Researcher: The surface in question is mostly helical, with short loops between the helices, on a tetratricopeptide protein from unclassified Pseudanabaena; the sequence may be one domain of it. The binder is an antibody Fv, VH plus VL.

Target sequence: MGEALLKLENYSEAETKIQESLVISQEINFKELIADSFKALAAIAHQTNQPQLALTHCQAALSVSQELGIPLVKDCEELLAKIQDDLESV

Starting binder: VH: EVQLVESGGGLVQPGGSLRLSCAASGYTFSKGIMNWVRQAPGKGLEWVGDILIKKGKTNYNQNFKDRFTISRDKSKNTAYLQMNSLRAEDTAVYYCARDLIVGPDGGDFDYWGQGTLVTVSS VL: DIQMTQSPSSLSASVGDRVTITCRASESFRLYLGNSVNWFQQKPGKAPKLLIYSTSKLQSGVPSRFSGSGSGTDFTLTISSLQPEDFATYYCHQERLGLVAFGQGTKVEIK

The predicted pose of the binder on its target:
């Protein structure tokens, strides 16, 4: 749901759904869903001109993904590079 | 010193269009995000949208996305708000306010212009 | 939709009083980790001025009588000893979600 809303650029609805997912995943300690949720929040923050917030969420997603050793690590690294480009001067 | 100066406000009829400008000085324009915020008479602040100056990427309050367009000209250190299909409820003082991306010696919206009044009246 | 609700909508106080203004984010923010708010002062006919950012950090040049606190959905601006120049309207603002929202404002009047 959240990913499809991102593709439609409906960021307000996407963020709400992703935050609901994050809360549930934290309540049941489902770490893979936690990582997915933080990565999705980072993508929203990046697209909505909040690069510092995007960095915070992306680093959280990367940390959990690395702990788990899951393929999401590469996606987080790619997003991190884009966020860092926004934070650096031209 | 950082300065933001809005211009282009005035009286316009419903259905009309108006383009506001925000001239920035005193900092590296390309390192920032420029916001547009409006305030109807006697009312609170309402965010209109922003633009990442470096890349030109925009983000809008959904209430304005189809009628208002934010842009910039880096060579003139100026951001713009193009307003179309204006309605009476768009009557407000329009402010620009900046965010800096790097070096948070302060928070977002740390400098504001003086505002420019837009009146939409028949 | 994202809403920031301030309380009270207006207040009157004397010079030297401690003043507290609260800001509540809508329930859609209730579960968001790392919520923070900014606080702005606006005097009649003037642009807003940033007072507090990241919930509790004092903007440069702002008197130390201003302070901010809070977490989750509930945030507070405090003026420890109200001065005559503090007559203004105060707005909270959420900085940490894909949207930008301002509270409706709290008008502070000096008795």
């Amino acid at each position: 749901m959240g990913e499809a809303l991102l593709k439609l650029e409906n960021y307000s609805e996407a963020e709400t759904k992703i935050q609901e997912s994050l809360v549930i995943s934290q309540e049941i300690n489902f770490k893979e869903l936690i990582a997915d949720s933080f990565k999705a929040l980072a993508a929203i923050a990046h697209q909505t001109n909040q690069p510092q917030l995007a960095l915070t969420h992306c680093q959280a997603a990367l940390s959990v993904s690395q702990e788990l050793g899951i393929p999401l690590v590469k996606d987080c690294e790619e997003l991190l590079a884009k966020i860092q480009d926004d934070l650096e001067s031209v | 010193e950082v300065q933001l100066v809005e211009s282009g406000g005035g009286l316009v009829q419903p259905g009309g269009s108006l383009r506001l400008s925000c001239a920035a000085s005193g900092y590296t324009f390309s390192k920032g995000i420029m916001n547009w915020v409006r305030q109807a008479p006697g009312k609170g602040l309402e965010w209109v949208g922003d633009i990442l100056i470096k890349k030109g990427k925009t983000n809008y309050n959904q209430n304005f996305k189809d009628r208002f367009t934010i842009s910039r000209d880096k060579s003139k250190n100026t951001a713009y708000l193009q307003m179309n299909s204006l309605r009476a409820e768009d009557t407000a003082v329009y402010y620009c306010a900046r965010d800096l991306i790097v070096g948070p010696d302060g928070g977002d919206f740390d400098y504001w212009g003086q505002g420019t009044l837009v009146t939409v009246s028949s | 939709d994202i809403q920031m609700t301030q309380s009270p909508s207006s207040l009157s106080a004397s010079v030297g009083d401690r003043v507290t203004i609260t800001c509540r984010a809508s329930e859609s923010f209730r579960l968001y980790l790392g919520n923070s708010v900014n606080w702005f002062q606006q005097k009649p006919g003037k642009a807003p001025k940033l007072l507090i950012y990241s919930t509790s950090k004092l903007q440069s040049g702002v008197p130390s009588r201003f302070s901010g606190s809070g977490s989750g959905t509930d945030f507070t601006l405090t003026i420890s000893s109200l001065q005559p120049e503090d007559f203004a309207t105060y707005y909270c603002h959420q900085e940490r979600l894909g949207l930008v929202a301002f509270g409706q404002g709290t008008k502070v009047e000096i008795k």

Modeller: Numbering runs sequentially along each chain. The patch draws on three stretches: Glu9 to Val23, Leu41 to His57, and Asp85 to Glu88. It mixes acids, polar groups and a few leucines. Everything here is computed: models generate the interfaces, and scoring those interfaces gives the expected effect on binding, with nothing measured. For the starting design, the model finds no pose it can trust, so its contacts cannot be read.

Researcher: Trial 1 is VH L52G, in CDR-H2. What does removing that side chain do?

Modeller: Leu52 has no readable contacts in the start. The swap is predicted to bind worse, so the start remains the running best. Gly52 has no reliable placement either. Glycine offers no side chain to bury, which may be the cost.

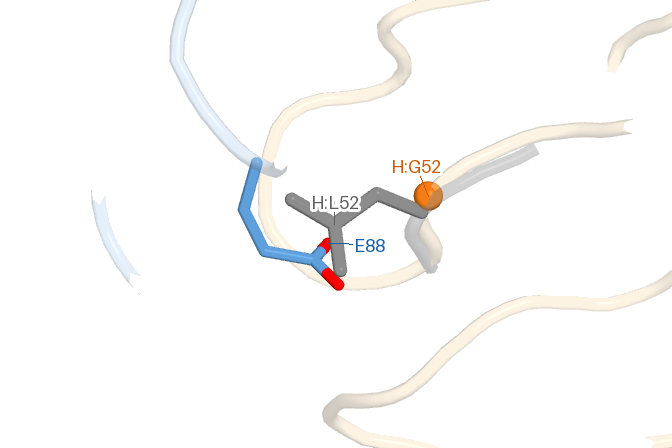
VH L52G near target Glu88, with the old side chain gray, the new one orange and the target blue, the old binder being overlaid on the new pose. Here and below, any dashes link polar atoms that lie close in one sampled model; a bond that most other predictions lack is treated as absent in the text.

Researcher: Trial 2 combines VH L52I/K57D, both in CDR-H2, with VL S28G in CDR-L1.

Modeller: None of the three original residues has a dependable contact to report. Together the swaps are predicted to bind worse, and the start stays in place. The new residues are equally unplaced. Asp57 puts a negative charge where a positive one was, a plausible handicap against an acid-rich target, but the trio can't be separated.

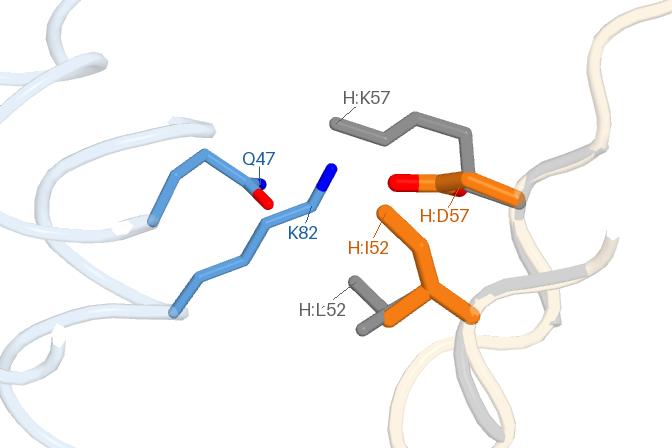
VH K57D and L52I near target Gln47 and Lys82, with the old binder overlaid on the new pose.

Researcher: Trial 3 takes VH S30R, in CDR-H1, with VL L31I/Y32Q, in CDR-L1.

Modeller: Again, the old contacts are unknown. The prediction is essentially level with the start, which is kept. No trustworthy pose emerges, so nothing explains the tie.

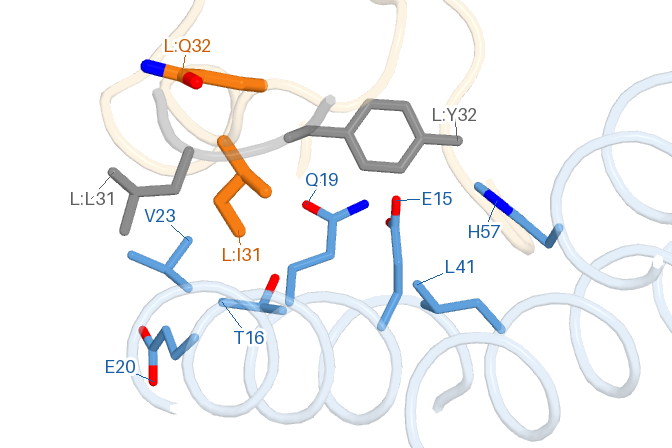
VL Y32Q and L31I beside target Glu15, Gln19, Val23 and His57.

Researcher: Trial 4 is a single swap, VH K57R, in CDR-H2. Both residues are positively charged; does the difference matter?

Modeller: Lys57 has no readable contacts beforehand. Arg57 is predicted to bind better and becomes the running best. The pose is now confident: Arg57 forms a salt bridge with target Asp86, hydrogen-bonds to His46 and Asn49, and packs against His46. Its side chain also reaches His46's backbone, while its own backbone bonds to Asn49. Arginine's larger, multi-pronged head probably serves several partners at once better than lysine's single amine.

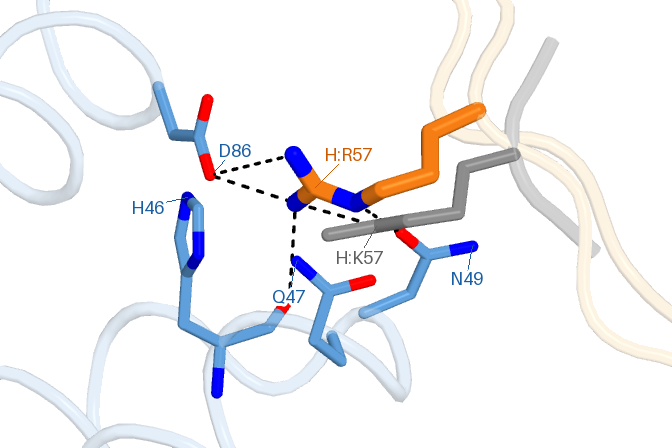
VH K57R beside target His46, Gln47, Asn49 and Asp86.

Researcher: Trial 5 changes three neighbors in CDR-L3: VL R96Y/L97H/G98Q.

Modeller: In the running best, Arg96 lightly touches target Glu15 and Gln50, Leu97 packs against Glu15 and Ile44, and Gly98's backbone hydrogen-bonds to Thr48. The group is predicted to bind about as well as before, so it is not carried forward. Tyr96 now rests on Gln52, His97 bonds to Glu15 and, through its backbone, to Gln50, and Gln98 makes only light contacts. Contacts lost and gained may roughly cancel.

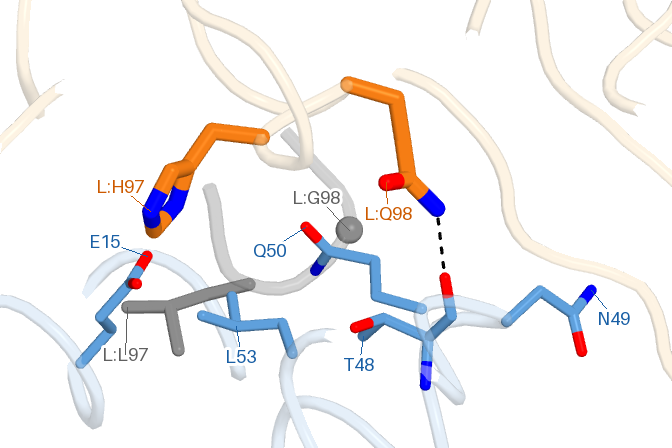
VL L97H and G98Q near target Glu15, Thr48, Asn49 and Gln50, with the old binder overlaid on the new pose.

Researcher: Trial 6 is VH P104F, alone in CDR-H3. Does an aromatic ring find a partner?

Modeller: Pro104 has no lasting contact with the target. The swap leaves predicted binding about unchanged, and the running best stands. Phe104 finds no stable partner either, while Arg57 loses a hydrogen bond to His46. A ring that touches nothing would be expected to add little.

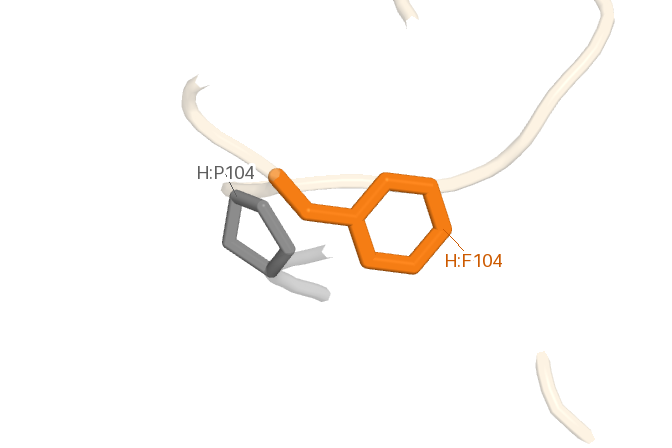
VH P104F in CDR-H3, with no target residue close enough to be drawn.

Researcher: Trial 7 returns to CDR-H2 with VH R57I alone.

Modeller: Arg57 holds the Asp86 salt bridge and the His46 and Asn49 contacts described in trial 4. Ile57 is predicted to bind far worse and is dropped. The confident pose disappears with it. Isoleucine is greasy and uncharged, so it can't replace the salt bridge or the side-chain hydrogen bonds.

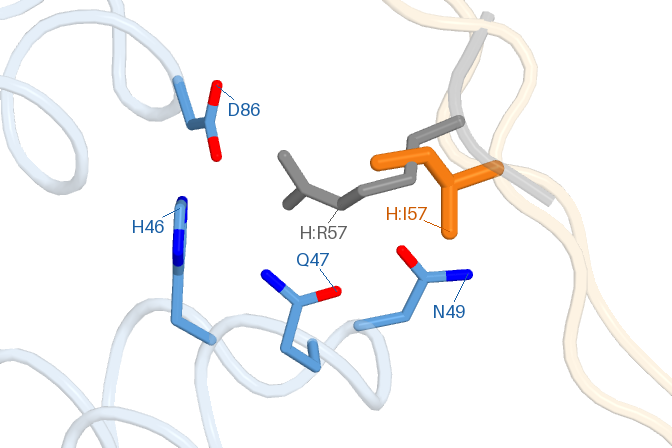
VH R57I beside target His46, Gln47, Asn49 and Asp86.

Researcher: Trial 8 is VH R57K with VL Y32P/L33D in CDR-L1.

Modeller: Arg57 has its usual partners, His46, Asn49 and Asp86; Tyr32 packs on target Leu22, and Leu33 on Leu53 and His57. The combination is predicted to bind far worse, leaving the running best unchanged. No residue keeps a reliable contact. Trial 4 already favors arginine over lysine by itself, but how much the light-chain swaps add is unknown.

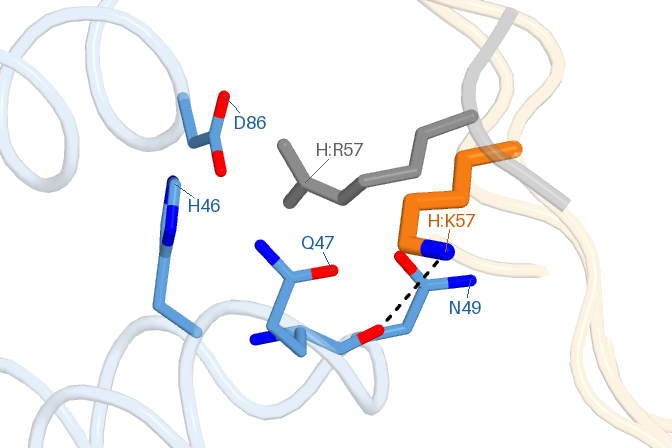
VH R57K beside target His46, Gln47, Asn49 and Asp86.

Researcher: Trial 9 leaves Arg57 alone and makes VH D50E/L52V, in CDR-H2, and VL L31D, in CDR-L1.

Modeller: Asp50 hydrogen-bonds to target Asn49 and packs on it, Leu52 packs on Asp86, and Leu31 grazes Glu15 and Gln19. Predicted binding falls heavily, and the swaps are rejected. The pose is no longer dependable. Asp31 would put a negative charge near Glu15, a possible source of repulsion, though any of the three could be responsible.

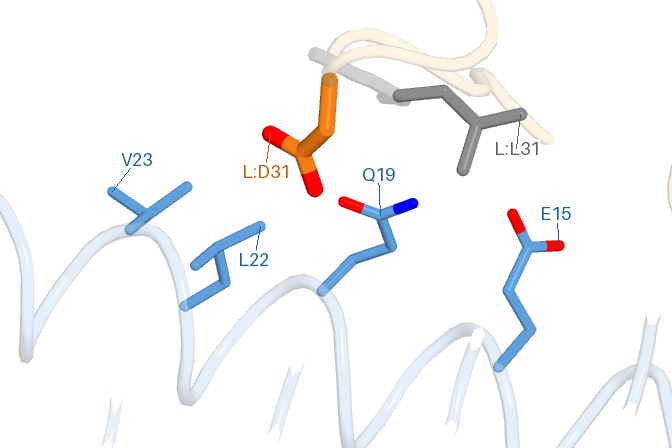
VL L31D near target Glu15, Gln19, Leu22 and Val23, with the variant overlaid on the earlier pose.

Researcher: Trial 10 pairs VH R57Q with VH G103N, in CDR-H3, and VL R30H, in CDR-L1.

Modeller: Arg57 bridges to Asp86 and bonds with His46 and Asn49; Gly103 has no persistent contact, and Arg30 only brushes target Gln19. This set is predicted to bind far worse, so the running best is retained. None of the new residues can be placed with confidence. Glutamine can hydrogen-bond but carries no charge for Asp86, which may contribute.

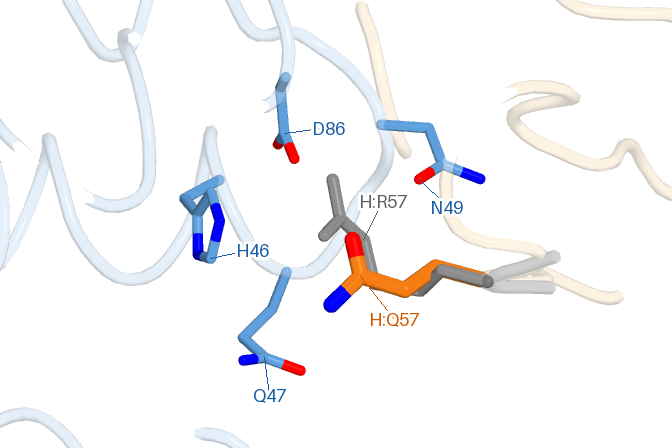
VH R57Q beside target His46, Gln47, Asn49 and Asp86, with the variant overlaid on the earlier pose.

Researcher: Trial 11 tests VH R57T by itself, a small polar residue at that CDR-H2 position.

Modeller: The contacts at stake are again those with His46, Asn49 and Asp86. Thr57 is predicted to bind much worse and goes no further. It leaves no interface that can be read reliably. Threonine is both shorter and neutral, so it likely gives up reach as well as charge.

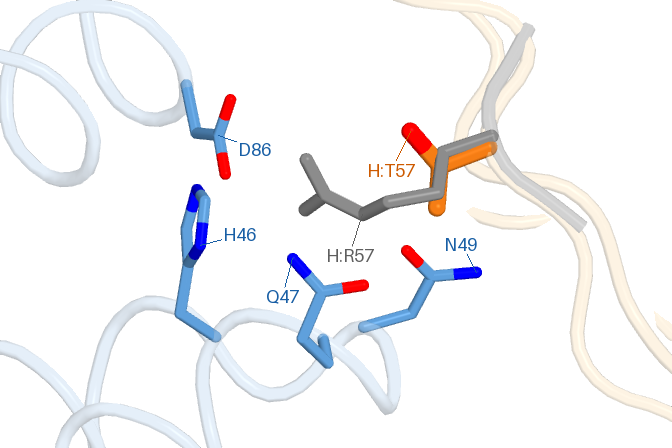
VH R57T beside target His46, Gln47, Asn49 and Asp86, with the variant overlaid on the earlier pose.

Researcher: Trial 12 brings VH R57K together with VH D108I, in CDR-H3, and VL R96H, in CDR-L3.

Modeller: Arg57 keeps its His46, Asn49 and Asp86 contacts in the running best, Asp108 has none that persist, and Arg96 lightly meets Glu15 and Gln50. The trio is predicted to bind far worse and is set aside. Its contacts can't be resolved. Lysine's poorer fit at 57 agrees with trial 4; the other two swaps remain untested on their own.

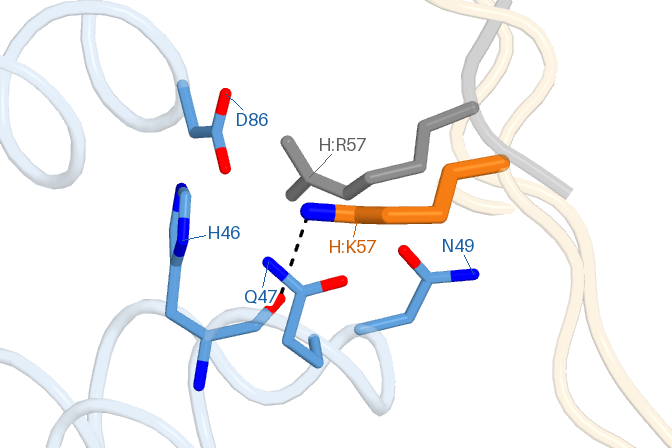
VH R57K, from the set with D108I and VL R96H, beside target His46, Asn49 and Asp86.

Researcher: Trial 13 spreads out: VH S30Q in CDR-H1, with VL E95R/L99N in CDR-L3.

Modeller: Ser30 just reaches target Val90, Glu95 has no stable contact, and Leu99 lightly touches Ser12. Together the swaps are predicted to bind far better, making this the running best. Gln30 now packs on Val90 and Arg95 on Gln50, while Asn99 still only skims Ser12. Replacing a negative charge with a positive one may suit this acidic target, but no single swap can claim the gain.

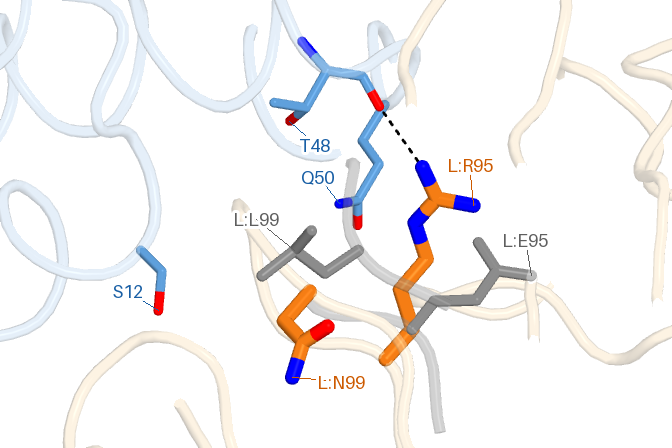
VL E95R and L99N near target Ser12, Thr48 and Gln50.

Researcher: Trial 14 is VH R57K with VL L31F, in CDR-L1, and VL R95E, in CDR-L3.

Modeller: Arg57 now packs on target Gln47 as well as His46, alongside its Asn49 bonds and Asp86 salt bridge. Leu31 skims Gln26, and Arg95 packs on Gln50. The trio is predicted to bind far worse, so trial 13's design holds. No confident contacts survive. Two arginines go at once, and one gives way to an acid; either loss could matter.

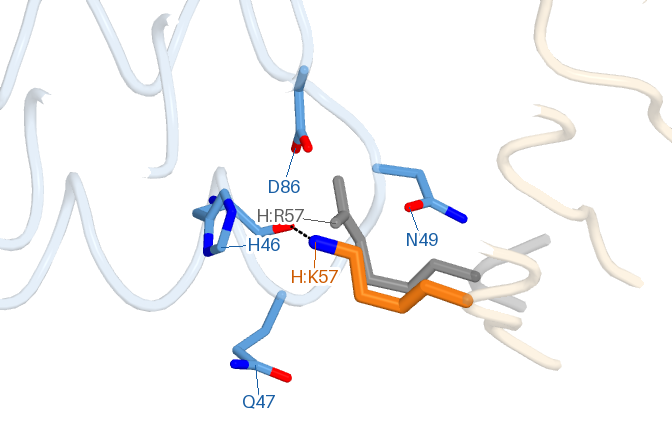
VH R57K, from the set with VL L31F and R95E, beside target His46, Gln47, Asn49 and Asp86.

Researcher: Trial 15 reverses the charge in CDR-H2: VH R57E, alone.

Modeller: Arg57's salt bridge to Asp86 and its contacts with His46, Gln47 and Asn49 are all in play. Glu57 is predicted to bind far worse and is discarded. The modelled pose loses its reliability. Glutamate would face Asp86 with a like charge, so repulsion probably replaces attraction.

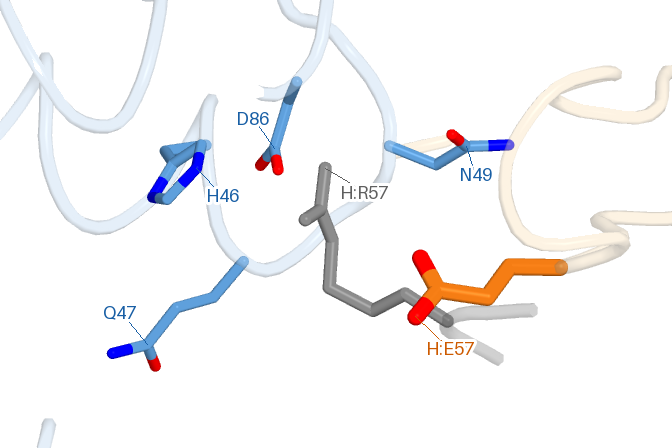
VH R57E beside target His46, Gln47, Asn49 and Asp86.

Researcher: Trial 16 puts three swaps in CDR-H3: VH G103Y/P104F/D108N. Phe104 has appeared before, but not with these companions.

Modeller: Gly103's backbone hydrogen-bonds to target Gln52; Pro104 and Asp108 lack lasting contacts. The set is predicted to bind better and becomes the running best. Phe104 now packs on Gln52, Leu53 and Thr56, Tyr103 touches Gln52 lightly, and Asn108 stays clear of the target. In VL, Tyr32 gains packing on Gln19, and Leu97 a backbone-to-backbone bond with Ser12. Phe104's new greasy contact may help, but trial 6 shows no gain from that swap alone.

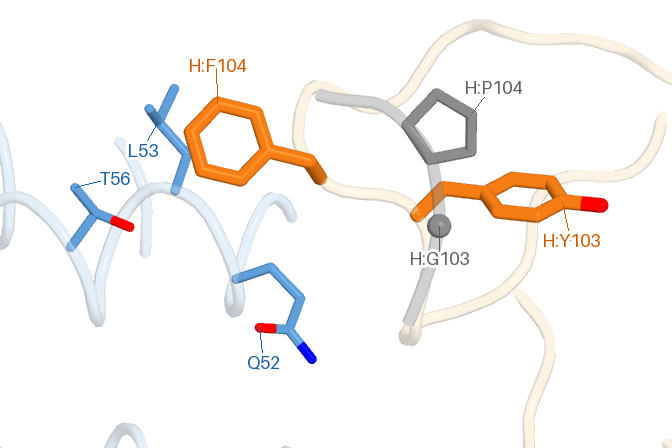
VH P104F and G103Y near target Gln52, Leu53 and Thr56.

Researcher: Trial 17 makes VH I51L/K55S, in CDR-H2, and VL S28T, in CDR-L1.

Modeller: Ile51 touches target Asn49 faintly, Lys55 packs on Asp85 and forms a salt bridge with it, and Ser28 has no steady partner. The result is predicted to bind far worse, and trial 16's design stays. The new residues have no trustworthy positions. Serine can't carry Lys55's charge, a likely part of the loss, though the swaps are not tested separately.

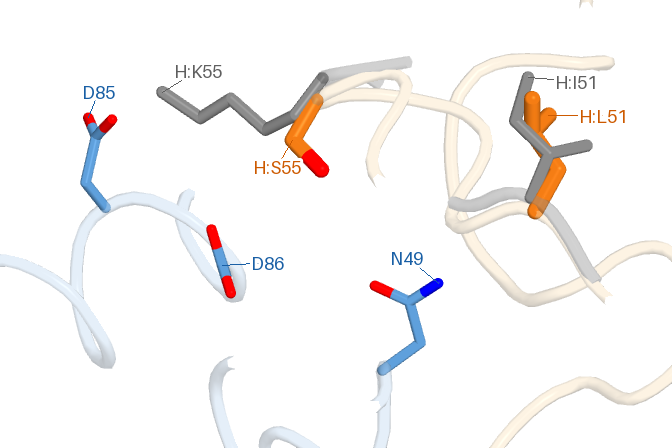
VH K55S and I51L near target Asn49, Asp85 and Asp86, with the variant overlaid on the earlier pose.

Researcher: Trial 18 takes VH K54R, in CDR-H2, with VH F104Y/D105S, in CDR-H3.

Modeller: Lys54's side chain hydrogen-bonds to the backbones of target Asp85 and Glu88, Phe104 packs on Gln52, Leu53 and Thr56, and Asp105 barely meets Gln50. Predicted binding is about the same, so the swaps are not adopted. Arg54 gains a salt bridge with Asp85 and packing on Val90 but loses Glu88. Tyr104 trades its predecessor's packing for a backbone-to-backbone bond with Leu53, and Ser105 has no stable contact. In VL, Leu31 loses Val23, and Leu97 exchanges its Ser12 bonds for one to Thr48. Gains and losses may offset.

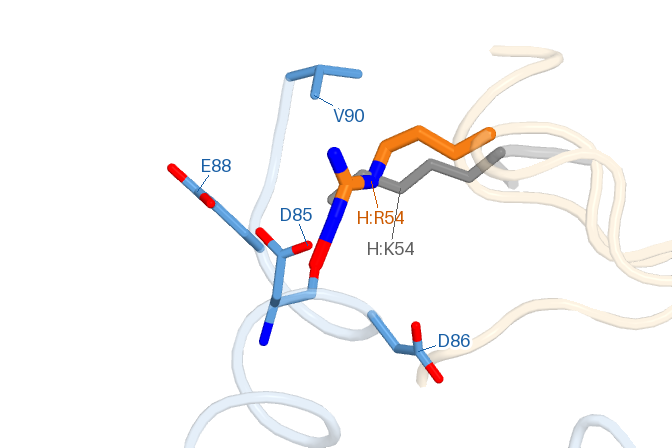
VH K54R near target Asp85, Asp86, Glu88 and Val90.

Researcher: Which design finishes ahead, and what does it carry?

Modeller: Trial 16's design is the overall best, predicted to bind far better than the start. It carries VH S30Q/K57R/G103Y/P104F/D108N and VL E95R/L99N.

Final binder: VH: EVQLVESGGGLVQPGGSLRLSCAASGYTFQKGIMNWVRQAPGKGLEWVGDILIKKGRTNYNQNFKDRFTISRDKSKNTAYLQMNSLRAEDTAVYYCARDLIVYFDGGNFDYWGQGTLVTVSS VL: DIQMTQSPSSLSASVGDRVTITCRASESFRLYLGNSVNWFQQKPGKAPKLLIYSTSKLQSGVPSRFSGSGSGTDFTLTISSLQPEDFATYYCHQRRLGNVAFGQGTKVEIK

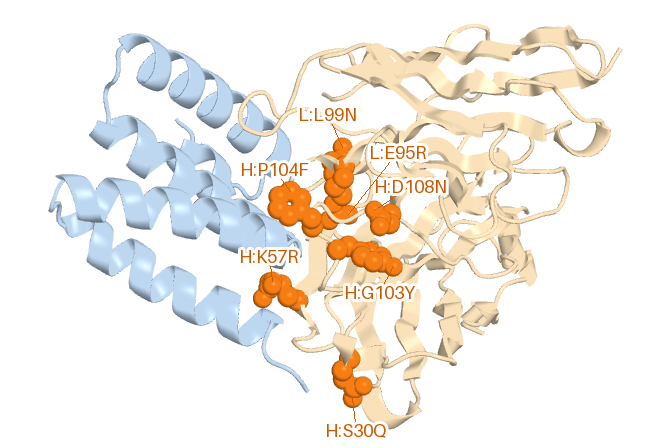
The whole final complex, with the target pale blue, the binder pale orange and the side chains changed from the start shown as orange spheres.

Researcher: So what does this target want from a binder?

Modeller: Above all, the predictions favor arginine at VH 57, where it meets Asp86, His46, Gln47 and Asn49. Lysine is weaker there, and isoleucine, threonine and glutamate each fail badly alone; glutamine and aspartate appear only in losing groups.

Around it, positive charge at VH 54 and 55 suits the acidic end near Asp85. Arginine is tolerated at 54 within a mixed set, while losing Lys55 coincides with a steep drop. Leucine at VH 52 packs on Asn49 and Asp86. Glycine there is worse alone, and isoleucine and valine come only in losing sets. Asp50, bonded to Asn49, also looks worth keeping, though its one replacement is not isolated.

On the light chain, Arg30, Tyr32 and Arg96 all engage Glu15, and Arg95 reaches Thr48 and Gln50. Leu31, Leu33 and Leu97 supply greasy packing. Several of these positions sit in sets that break even, so their individual weight is uncertain. An aromatic at VH 104 can cover Gln52, Leu53 and Thr56, but its benefit seems to depend on its surroundings.

What the predictions advise against is clearest at VH 57: an acid, or anything short or neutral. Acids at VL 31, 33 and 95 also appear only in losing sets, which is a reason for caution rather than proof.